# Editing a nanobody against a Spirosoma validum ester cyclase

The target is an ester cyclase from Spirosoma validum, possibly a single domain of it: MSLEENKQFMNSFIEEVINKKNLAAADKLVAEDFIEHLPFPGQGPGREGLKFALNSMFIGFPDMNWTVHEQIAEGERVVTRFSWTGTHQGDFMGIPATNKRVDVWGVVIDVVRDNLFSESRIIMDTIGLLQQVGVMA

The starting nanobody, numbered sequentially along its chain: QVQLVESGGGLVQAGGSLRLSCAASGSTSLIFRMGWYRQAPGKERELVAAILIATGTTYYADSVKGRFTISRDNAKNTVYLQMNSLKPEDTAVYYCAAITVERFSEYWGQGTQVTVSS

Predicted complex (target, then binder):
Amino acid sequence: MSLEENKQFMNSFIEEVINKKNLAAADKLVAEDFIEHLPFPGQGPGREGLKFALNSMFIGFPDMNWTVHEQIAEGERVVTRFSWTGTHQGDFMGIPATNKRVDVWGVVIDVVRDNLFSESRIIMDTIGLLQQVGVMA
Amino acid sequence: QVQLVESGGGLVQAGGSLRLSCAASGSTSLIFRMGWYRQAPGKERELVAAILIATGTTYYADSVKGRFTISRDNAKNTVYLQMNSLKPEDTAVYYCAAITVERFSEYWGQGTQVTVSS
């Protein structure tokens, strides 16, 4: 795929799987042997690990919504600068719902290979997240 | 980098008590949560108790609530698990775990065996 097609592929994953909360769509978009290089606590290997991690986030923040701010593509890689918003309405990492709204920035380096989301290296403002839900000053 | 060292495991009769300790070293100012997991033979690892370092907020699994108490010593970067009224079903390897704030990185101790005889 072209660099622009890789960007649009990752935008489609964000919209269809994350924003629409459609984990089943991951079966067609994510490689079975998917690698998250910076896994969320409790995230297991592969596509099923990614689906589990996303579901855990959706439990904590059922209205989670990602916005793409910019993208850079080179080779098989897409770098996305994003933010996500949500309301803390369920358990998140042992923190009971606080009903606080969060806005969390992040950057992710994704690999698109063989028309599948194959690898990810994700970071986000976890300190800001904890401050906004009120468990950190 | 965070290193965790557990101690206090051993053999105890049903109804007895044990106190586990977990000392953290390294980048301890970044630790947001510490806790204890256990894994019995043939079973999956389960979270037993946890404490948020900044607030002192605690969590307990239903199976241990009222019998186990997690506490912290901020000056020593150490958490404790006081295990009272022990049952044979509490037999497991107990692992200390810590989660740091910057990426929710997770660190584990090597585990300590707790065996409760009937």

Every structure and outcome here is a computed prediction, not a measurement.

## Round 1: Ile99→Arg

Does Ile99→Arg retain, exceed or fall short of the starting design's binding? It is predicted to roughly retain it.

In the binder's CDR3 loop, Ile99 rests against target Pro41 and Met93. Arginine loses Pro41 but hydrogen-bonds to the Met93 backbone, while binder Arg33 moves its own bond from there to target Gly94. The changes seem to cancel, and Ile99 stays.

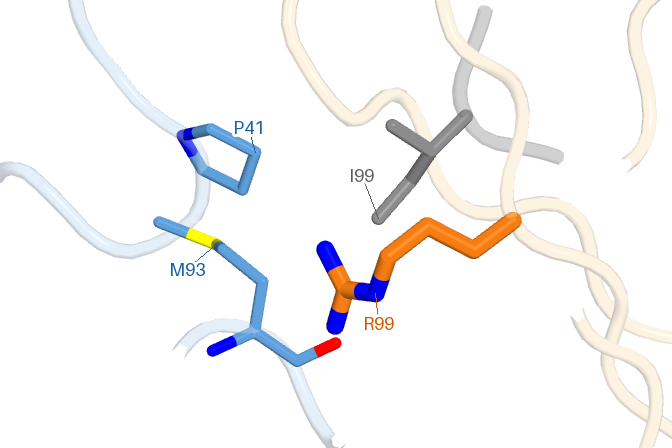
Ile99→Arg beside Pro41 and Met93, with the old side chain gray, the new one orange and target residues blue. The close-ups each come from a single predicted structure, whose polar contacts are dashed; the text follows the consensus of the predictions, so the two can differ.

## Round 2: Arg33→Leu

What is the expected outcome of Arg33→Leu? Probably much diminished binding.

Arg33, in CDR1, donates a hydrogen bond to the backbone of target Met93. Leucine's side chain cannot do that, and the variant has no reliable modelled pose. This polar link may help position the binder, so arginine remains.

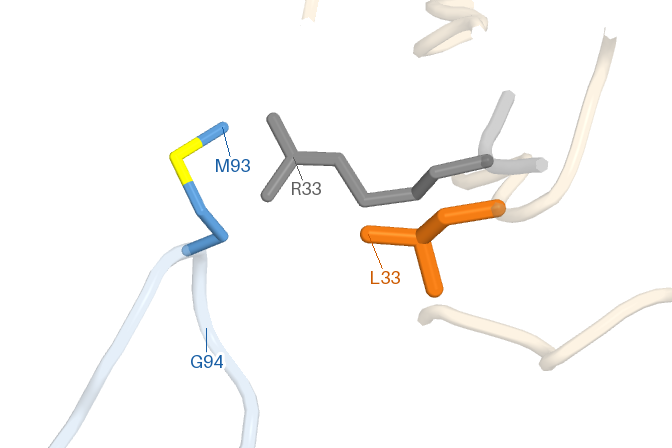
Arg33→Leu with target Met93 and Gly94.

## Round 3: Phe104→Met

Is Phe104→Met expected to enhance or reduce affinity? It is expected to reduce it sharply.

The CDR3 ring sits among target Pro41, Phe92 and Met93 from loops and Thr126, Leu129 and Leu130 from a helix. With methionine, no convincing complex forms. A flexible chain, though hydrophobic, presumably fills this site less well than a flat ring. Phe104 is kept.

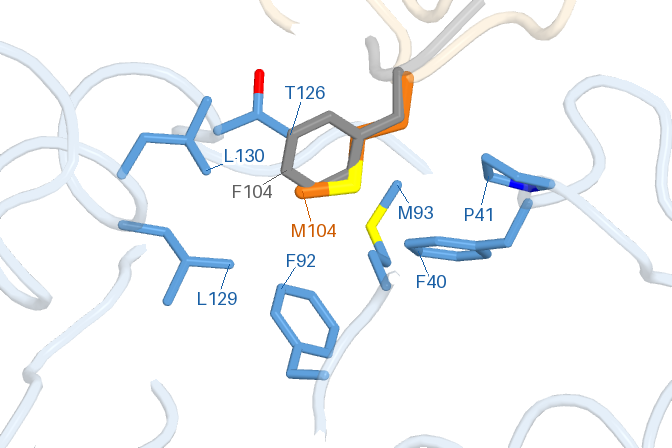
Phe104→Met among target Pro41, Phe92, Met93, Thr126, Leu129 and Leu130.

## Round 4: Arg103→Phe

Suppose Arg103→Phe is introduced: what happens to binding? It is predicted to improve, making this the best design so far.

In CDR3, Arg103 lies against target Leu38 and Ile123. Phenylalanine gives up Leu38, keeps Ile123 and adds Met124, and its backbone hydrogen-bonds to target Thr126. A nonpolar ring plausibly suits this hydrophobic strand better than a charged side chain.

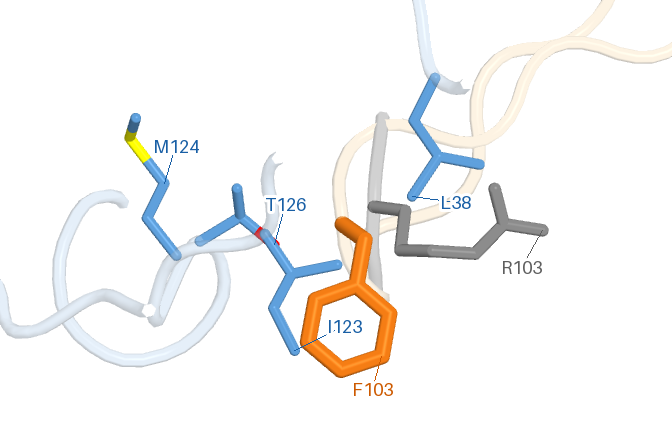
Arg103→Phe with target Leu38, Ile123, Met124 and Thr126.

## Round 5: Phe104→Val

How should Phe104→Val rank against the best design so far? Far below it in predicted binding.

The variant cannot be placed on the target with confidence. Valine is probably too short to span the space between the target's loops and helix as the ring does. The edit is dropped.

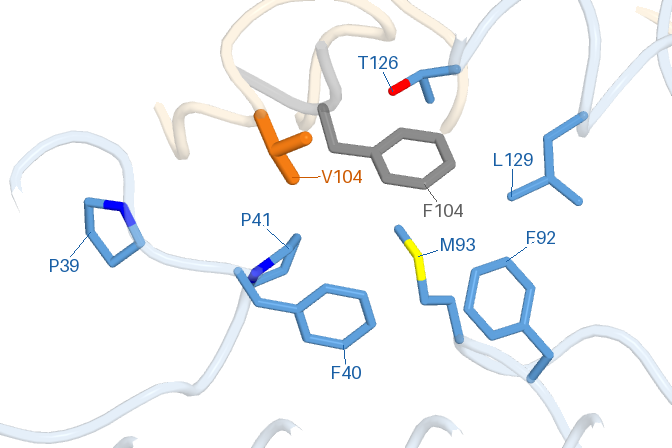
Phe104→Val near target Pro41, Phe92, Met93, Thr126 and Leu129.

## Round 6: Phe32→Val

Does Phe32→Val match, beat or trail the best design so far? Its predicted binding trails by a wide margin.

Phe32, in CDR1, covers a hydrophobic patch formed by target Met93, Ile95 and Leu130. Valine yields no dependable pose, perhaps because its short, branched side chain fits the patch poorly. Phe32 stays.

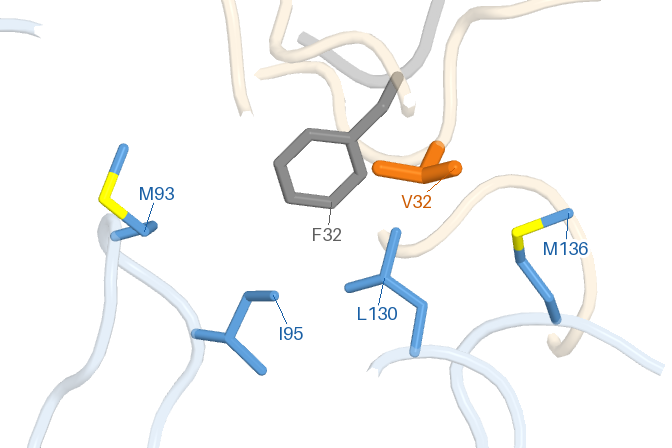
Phe32→Val with target Met93, Ile95, Leu130 and Met136.

## Round 7: Phe32→Leu

What outcome is expected of Phe32→Leu? Probably unchanged binding.

Leucine keeps the ring's contact with target Leu130 but lets go of Met93 and Ile95. Evidently the position need not be aromatic, and a nonpolar side chain of suitable shape can serve. With no clear gain, phenylalanine is retained.

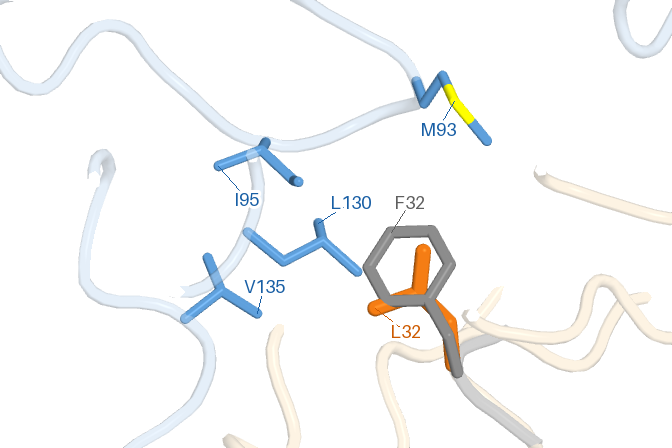
Phe32→Leu with target Met93, Ile95, Leu130 and Val135.

## Round 8: Phe32→Tyr

Would Phe32→Tyr be affinity-enhancing or affinity-reducing? It is expected to be strongly reducing.

Tyrosine adds only a hydroxyl, yet the model finds no trustworthy pose. The patch around target Met93, Ile95 and Leu130 may offer that group neither room nor a hydrogen-bond partner. The edit is discarded.

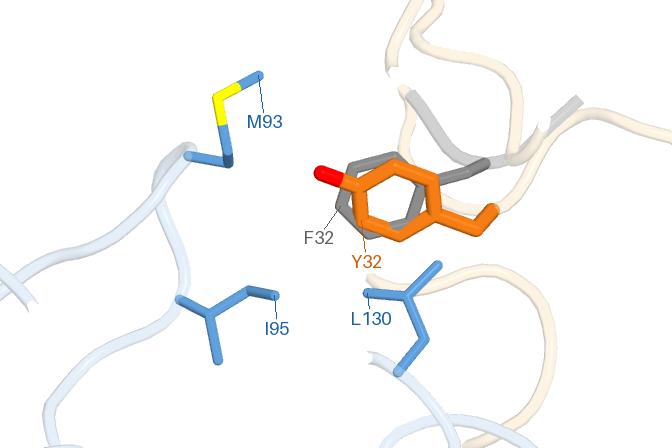
Phe32→Tyr with target Met93, Ile95 and Leu130.

## Round 9: Phe104→His

If Phe104→His is made, what becomes of binding? It is predicted to weaken greatly.

The pose shifts. Histidine leaves the site phenylalanine occupied and instead touches target Leu38 and Ile122, hydrogen-bonding to their backbones. Binder Phe103 also moves, from target Ile123 and Met124 to Phe92 and Thr126. The smaller, polar ring seems unable to anchor the original arrangement, so Phe104 remains.

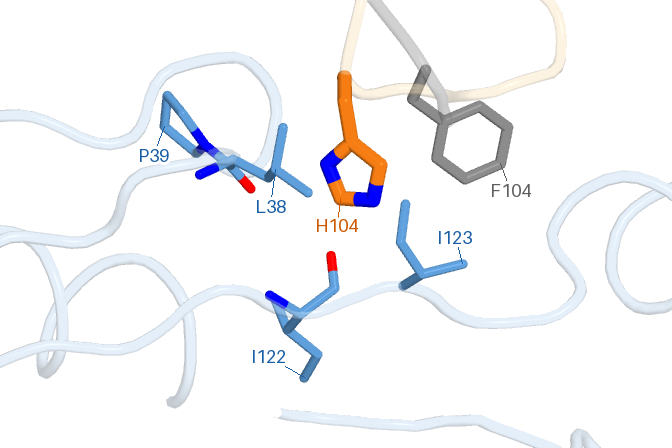
Phe104→His with target Leu38, Pro39, Ile122 and Ile123, the old binder laid onto the new pose.

## Round 10: Leu52→Gly

Where does Leu52→Gly rank against the best design so far? Below it in predicted binding.

Leu52, in CDR2, only grazes target Met93, Gly94 and Ile95, and glycine makes no lasting contact. So light a touch hardly explains the loss; leucine may also support neighboring binder residues, or glycine may loosen the loop. Leucine is kept.

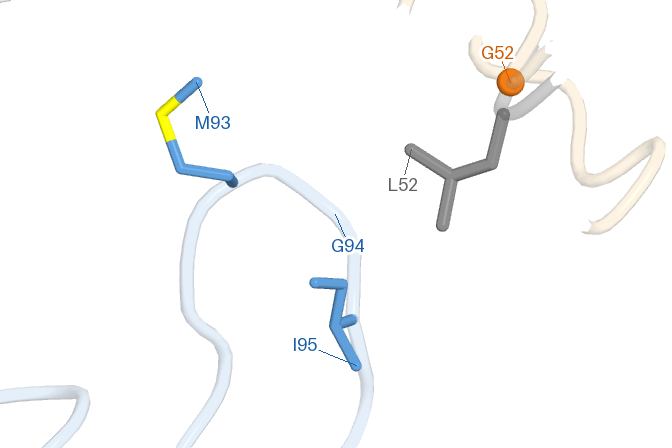
Leu52→Gly beside target Met93, Gly94 and Ile95.

## Round 11: Phe104→Glu

Does Phe104→Glu retain, exceed or fall short of the binding of the best design so far? It is predicted to fall far short.

No credible pose emerges. Glutamate removes the ring and would put a charge in largely nonpolar surroundings, likely shedding water with little in return. Phenylalanine stays.

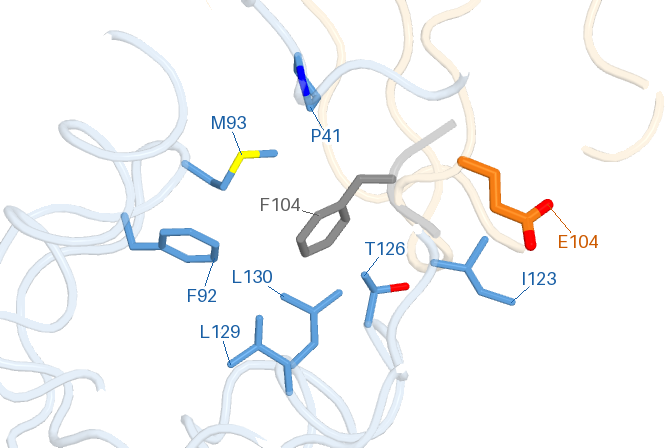
Phe104→Glu with target Pro41, Phe92, Met93, Thr126 and Leu130, the variant laid onto the earlier design's pose.

## Round 12: Val101→Gly

What is the likely outcome of Val101→Gly? Improved binding is predicted, and this becomes the best design so far.

In CDR3, Val101 packs against target Ile127, Leu130 and Met136 while its backbone hydrogen-bonds to Thr126. Glycine gives up the packing, keeps that bond and adds a backbone-to-backbone bond with Ile127. Binder Glu102 now meets target Ile127 and binder Phe104 reaches target Phe40, though binder Phe103 loses target Met124. Removing the side chain may let the loop settle closer to the helix.

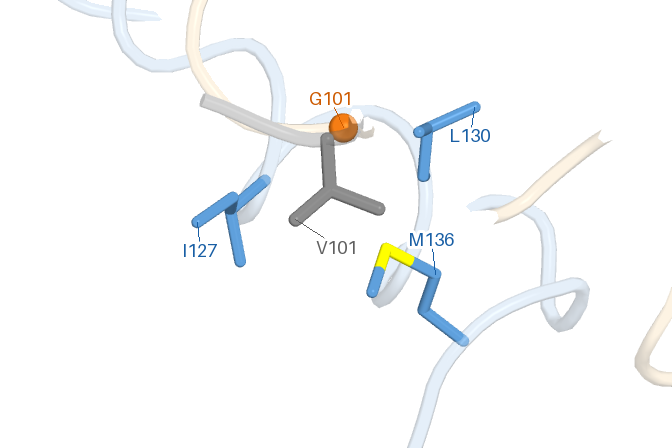
Val101→Gly with target Ile127, Leu130 and Met136.

## Round 13: Gly101→Val/Glu102→Leu/Phe103→Arg

Is Gly101→Val/Glu102→Leu/Phe103→Arg expected to raise or lower affinity? It is expected to lower it.

Valine regains its packing but loses the backbone bond to target Ile127. Leucine touches Ile127 as glutamate did, and arginine contacts target Leu38 and Ile123 while keeping the backbone bond to Thr126. Undoing the edits of rounds 4 and 12 could account for the decline, but leucine's share is unknown. None is carried forward.

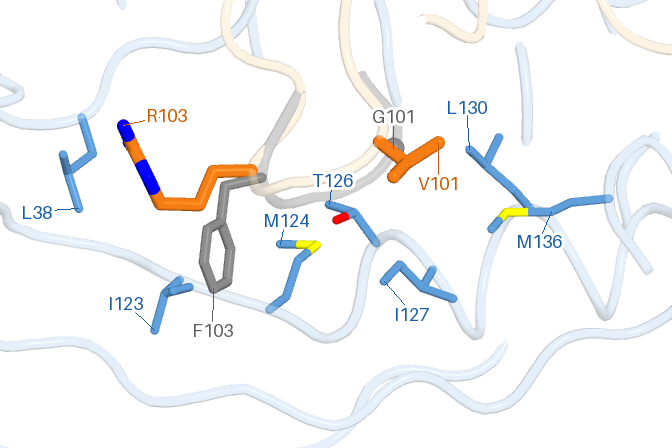
Gly101→Val and Phe103→Arg with target Leu38, Ile123, Thr126, Ile127, Leu130 and Met136.

## Round 14: Ala54→Leu

Suppose the binder receives Ala54→Leu: how does binding respond? It is predicted to improve, giving a new best design so far.

From CDR2, alanine just brushes target Val135. Leucine settles against both Val135 and Met136, though binder Ile99 loses target Pro41. The longer side chain probably buries hydrophobic loop surface that alanine cannot reach.

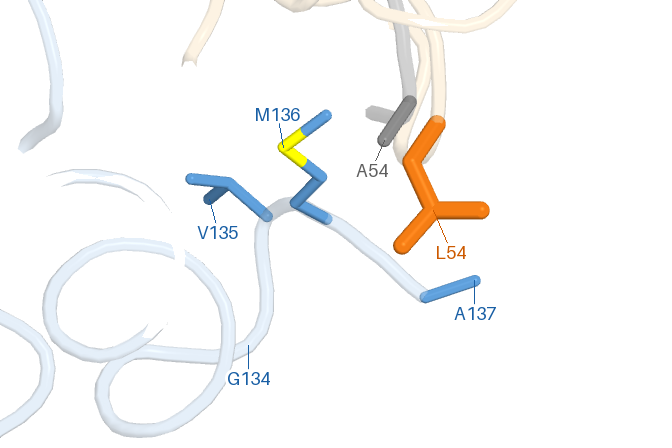
Ala54→Leu beside target Gly134, Val135, Met136 and Ala137.

## Round 15: Thr58→Pro/Glu102→Asp/Ser105→Arg

How should Thr58→Pro/Glu102→Asp/Ser105→Arg rank against the best design so far? Above it in predicted binding, so all three edits are adopted.

Binder positions 58, in CDR2, and 105, in CDR3, make no consistent target contact before or after. Glu102 rested on target Ile127, whereas the shorter aspartate only skims Thr126 and Ile127. Binder Thr57 also loses target Pro96. These contacts do not explain the gain, and no single edit can be credited.

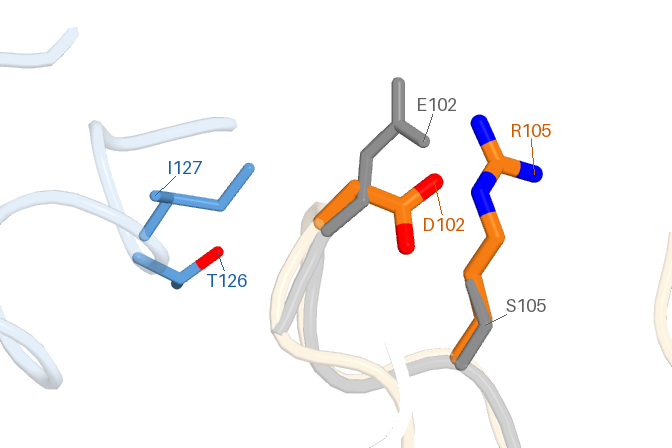
Glu102→Asp and Ser105→Arg with target Thr126 and Ile127.

## Round 16: Gly101→Trp

Does Gly101→Trp equal, surpass or lag the best design so far? Its predicted binding lags far behind.

Glycine's backbone bonds to target Thr126 and Ile127, whereas the tryptophan variant has no well-defined pose. The bulky indole probably cannot fit where the loop runs so near the helix. Glycine stays.

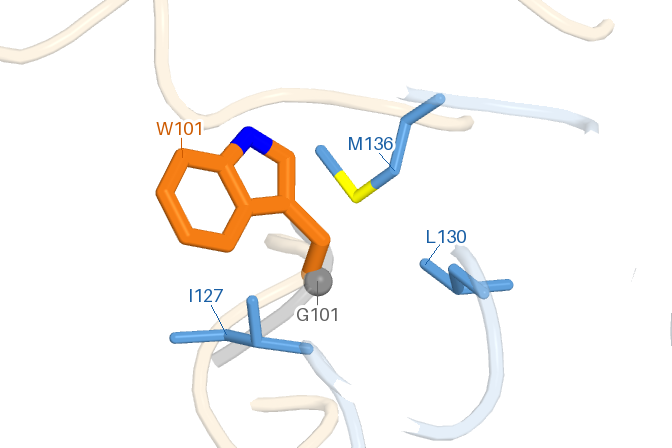
Gly101→Trp with target Ile127, Leu130 and Met136.

## Round 17: Gly101→Ile

What is the expected result of Gly101→Ile? Probably diminished binding.

Like valine, isoleucine contacts target Ile127, Leu130 and Met136 and keeps the bond to Thr126, but lacks the backbone bond to Ile127. Binder Leu54 also loses target Val135. Close backbone approach seems worth more here than added packing, and glycine is retained.

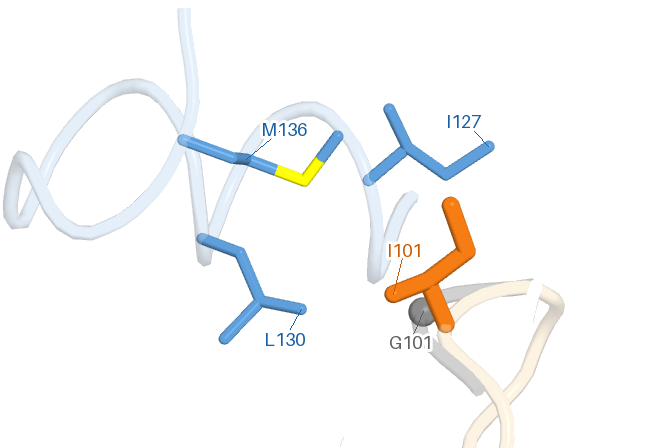
Gly101→Ile with target Ile127, Leu130 and Met136.

## Round 18: Phe32→Ile

Should Phe32→Ile enhance or reduce affinity? A large reduction is expected, so the edit is not kept.

Isoleucine holds target Leu130 and adds Met136 but loses Met93 and Ile95. Leucine lost those too without predicted harm, so contacts alone do not explain the difference. Isoleucine and valine both branch next to the backbone, a shape this position may not accommodate.

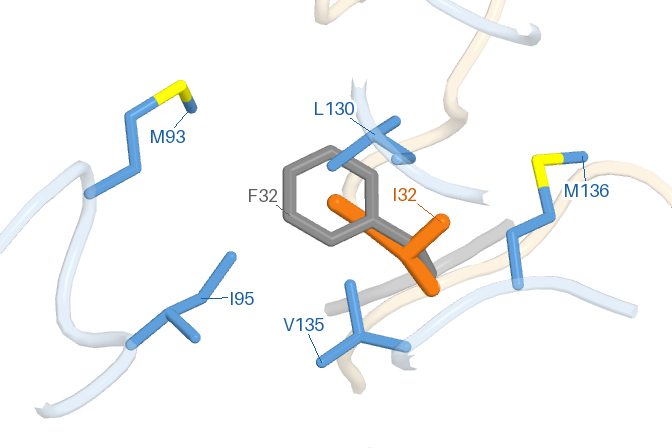
Phe32→Ile with target Met93, Ile95, Leu130, Val135 and Met136.

## The resulting design

The best design overall comes from round 15 and carries Ala54→Leu/Thr58→Pro/Val101→Gly/Glu102→Asp/Arg103→Phe/Ser105→Arg. Its interface is modelled with confidence, and its predicted binding is far better than the starting design's.

Its sequence: QVQLVESGGGLVQAGGSLRLSCAASGSTSLIFRMGWYRQAPGKERELVAAILILTGTPYYADSVKGRFTISRDNAKNTVYLQMNSLKPEDTAVYYCAAITGDFFREYWGQGTQVTVSS

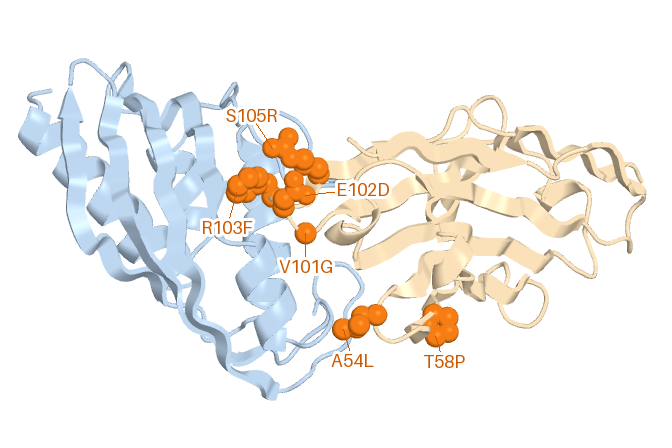
The final complex, with the target pale blue, the binder pale orange and side chains that differ from the start as orange spheres.

## What this target wants from a binder

The predictions favor hydrophobic packing supported by hydrogen bonds to the target's backbone. In the binder's CDR3, they favor Phe104 between the target's loops and helix, Phe103 against target Ile123, and Gly101 bonding through its backbone to target Thr126 and Ile127. Position 99 tolerates isoleucine or arginine.

In CDR1, they favor phenylalanine or leucine at 32, against target Leu130, and Arg33 bonded to the backbone of target Met93. In CDR2, they favor Leu52 near target Ile95 and Leu54 on target Val135 and Met136. Binder Pro58, Asp102 and Arg105 are supported only as a group.

The predictions argue against smaller, flexible or polar replacements for binder Phe104, bulk at 101, valine, isoleucine or tyrosine at 32, leucine at 33 and glycine at 52.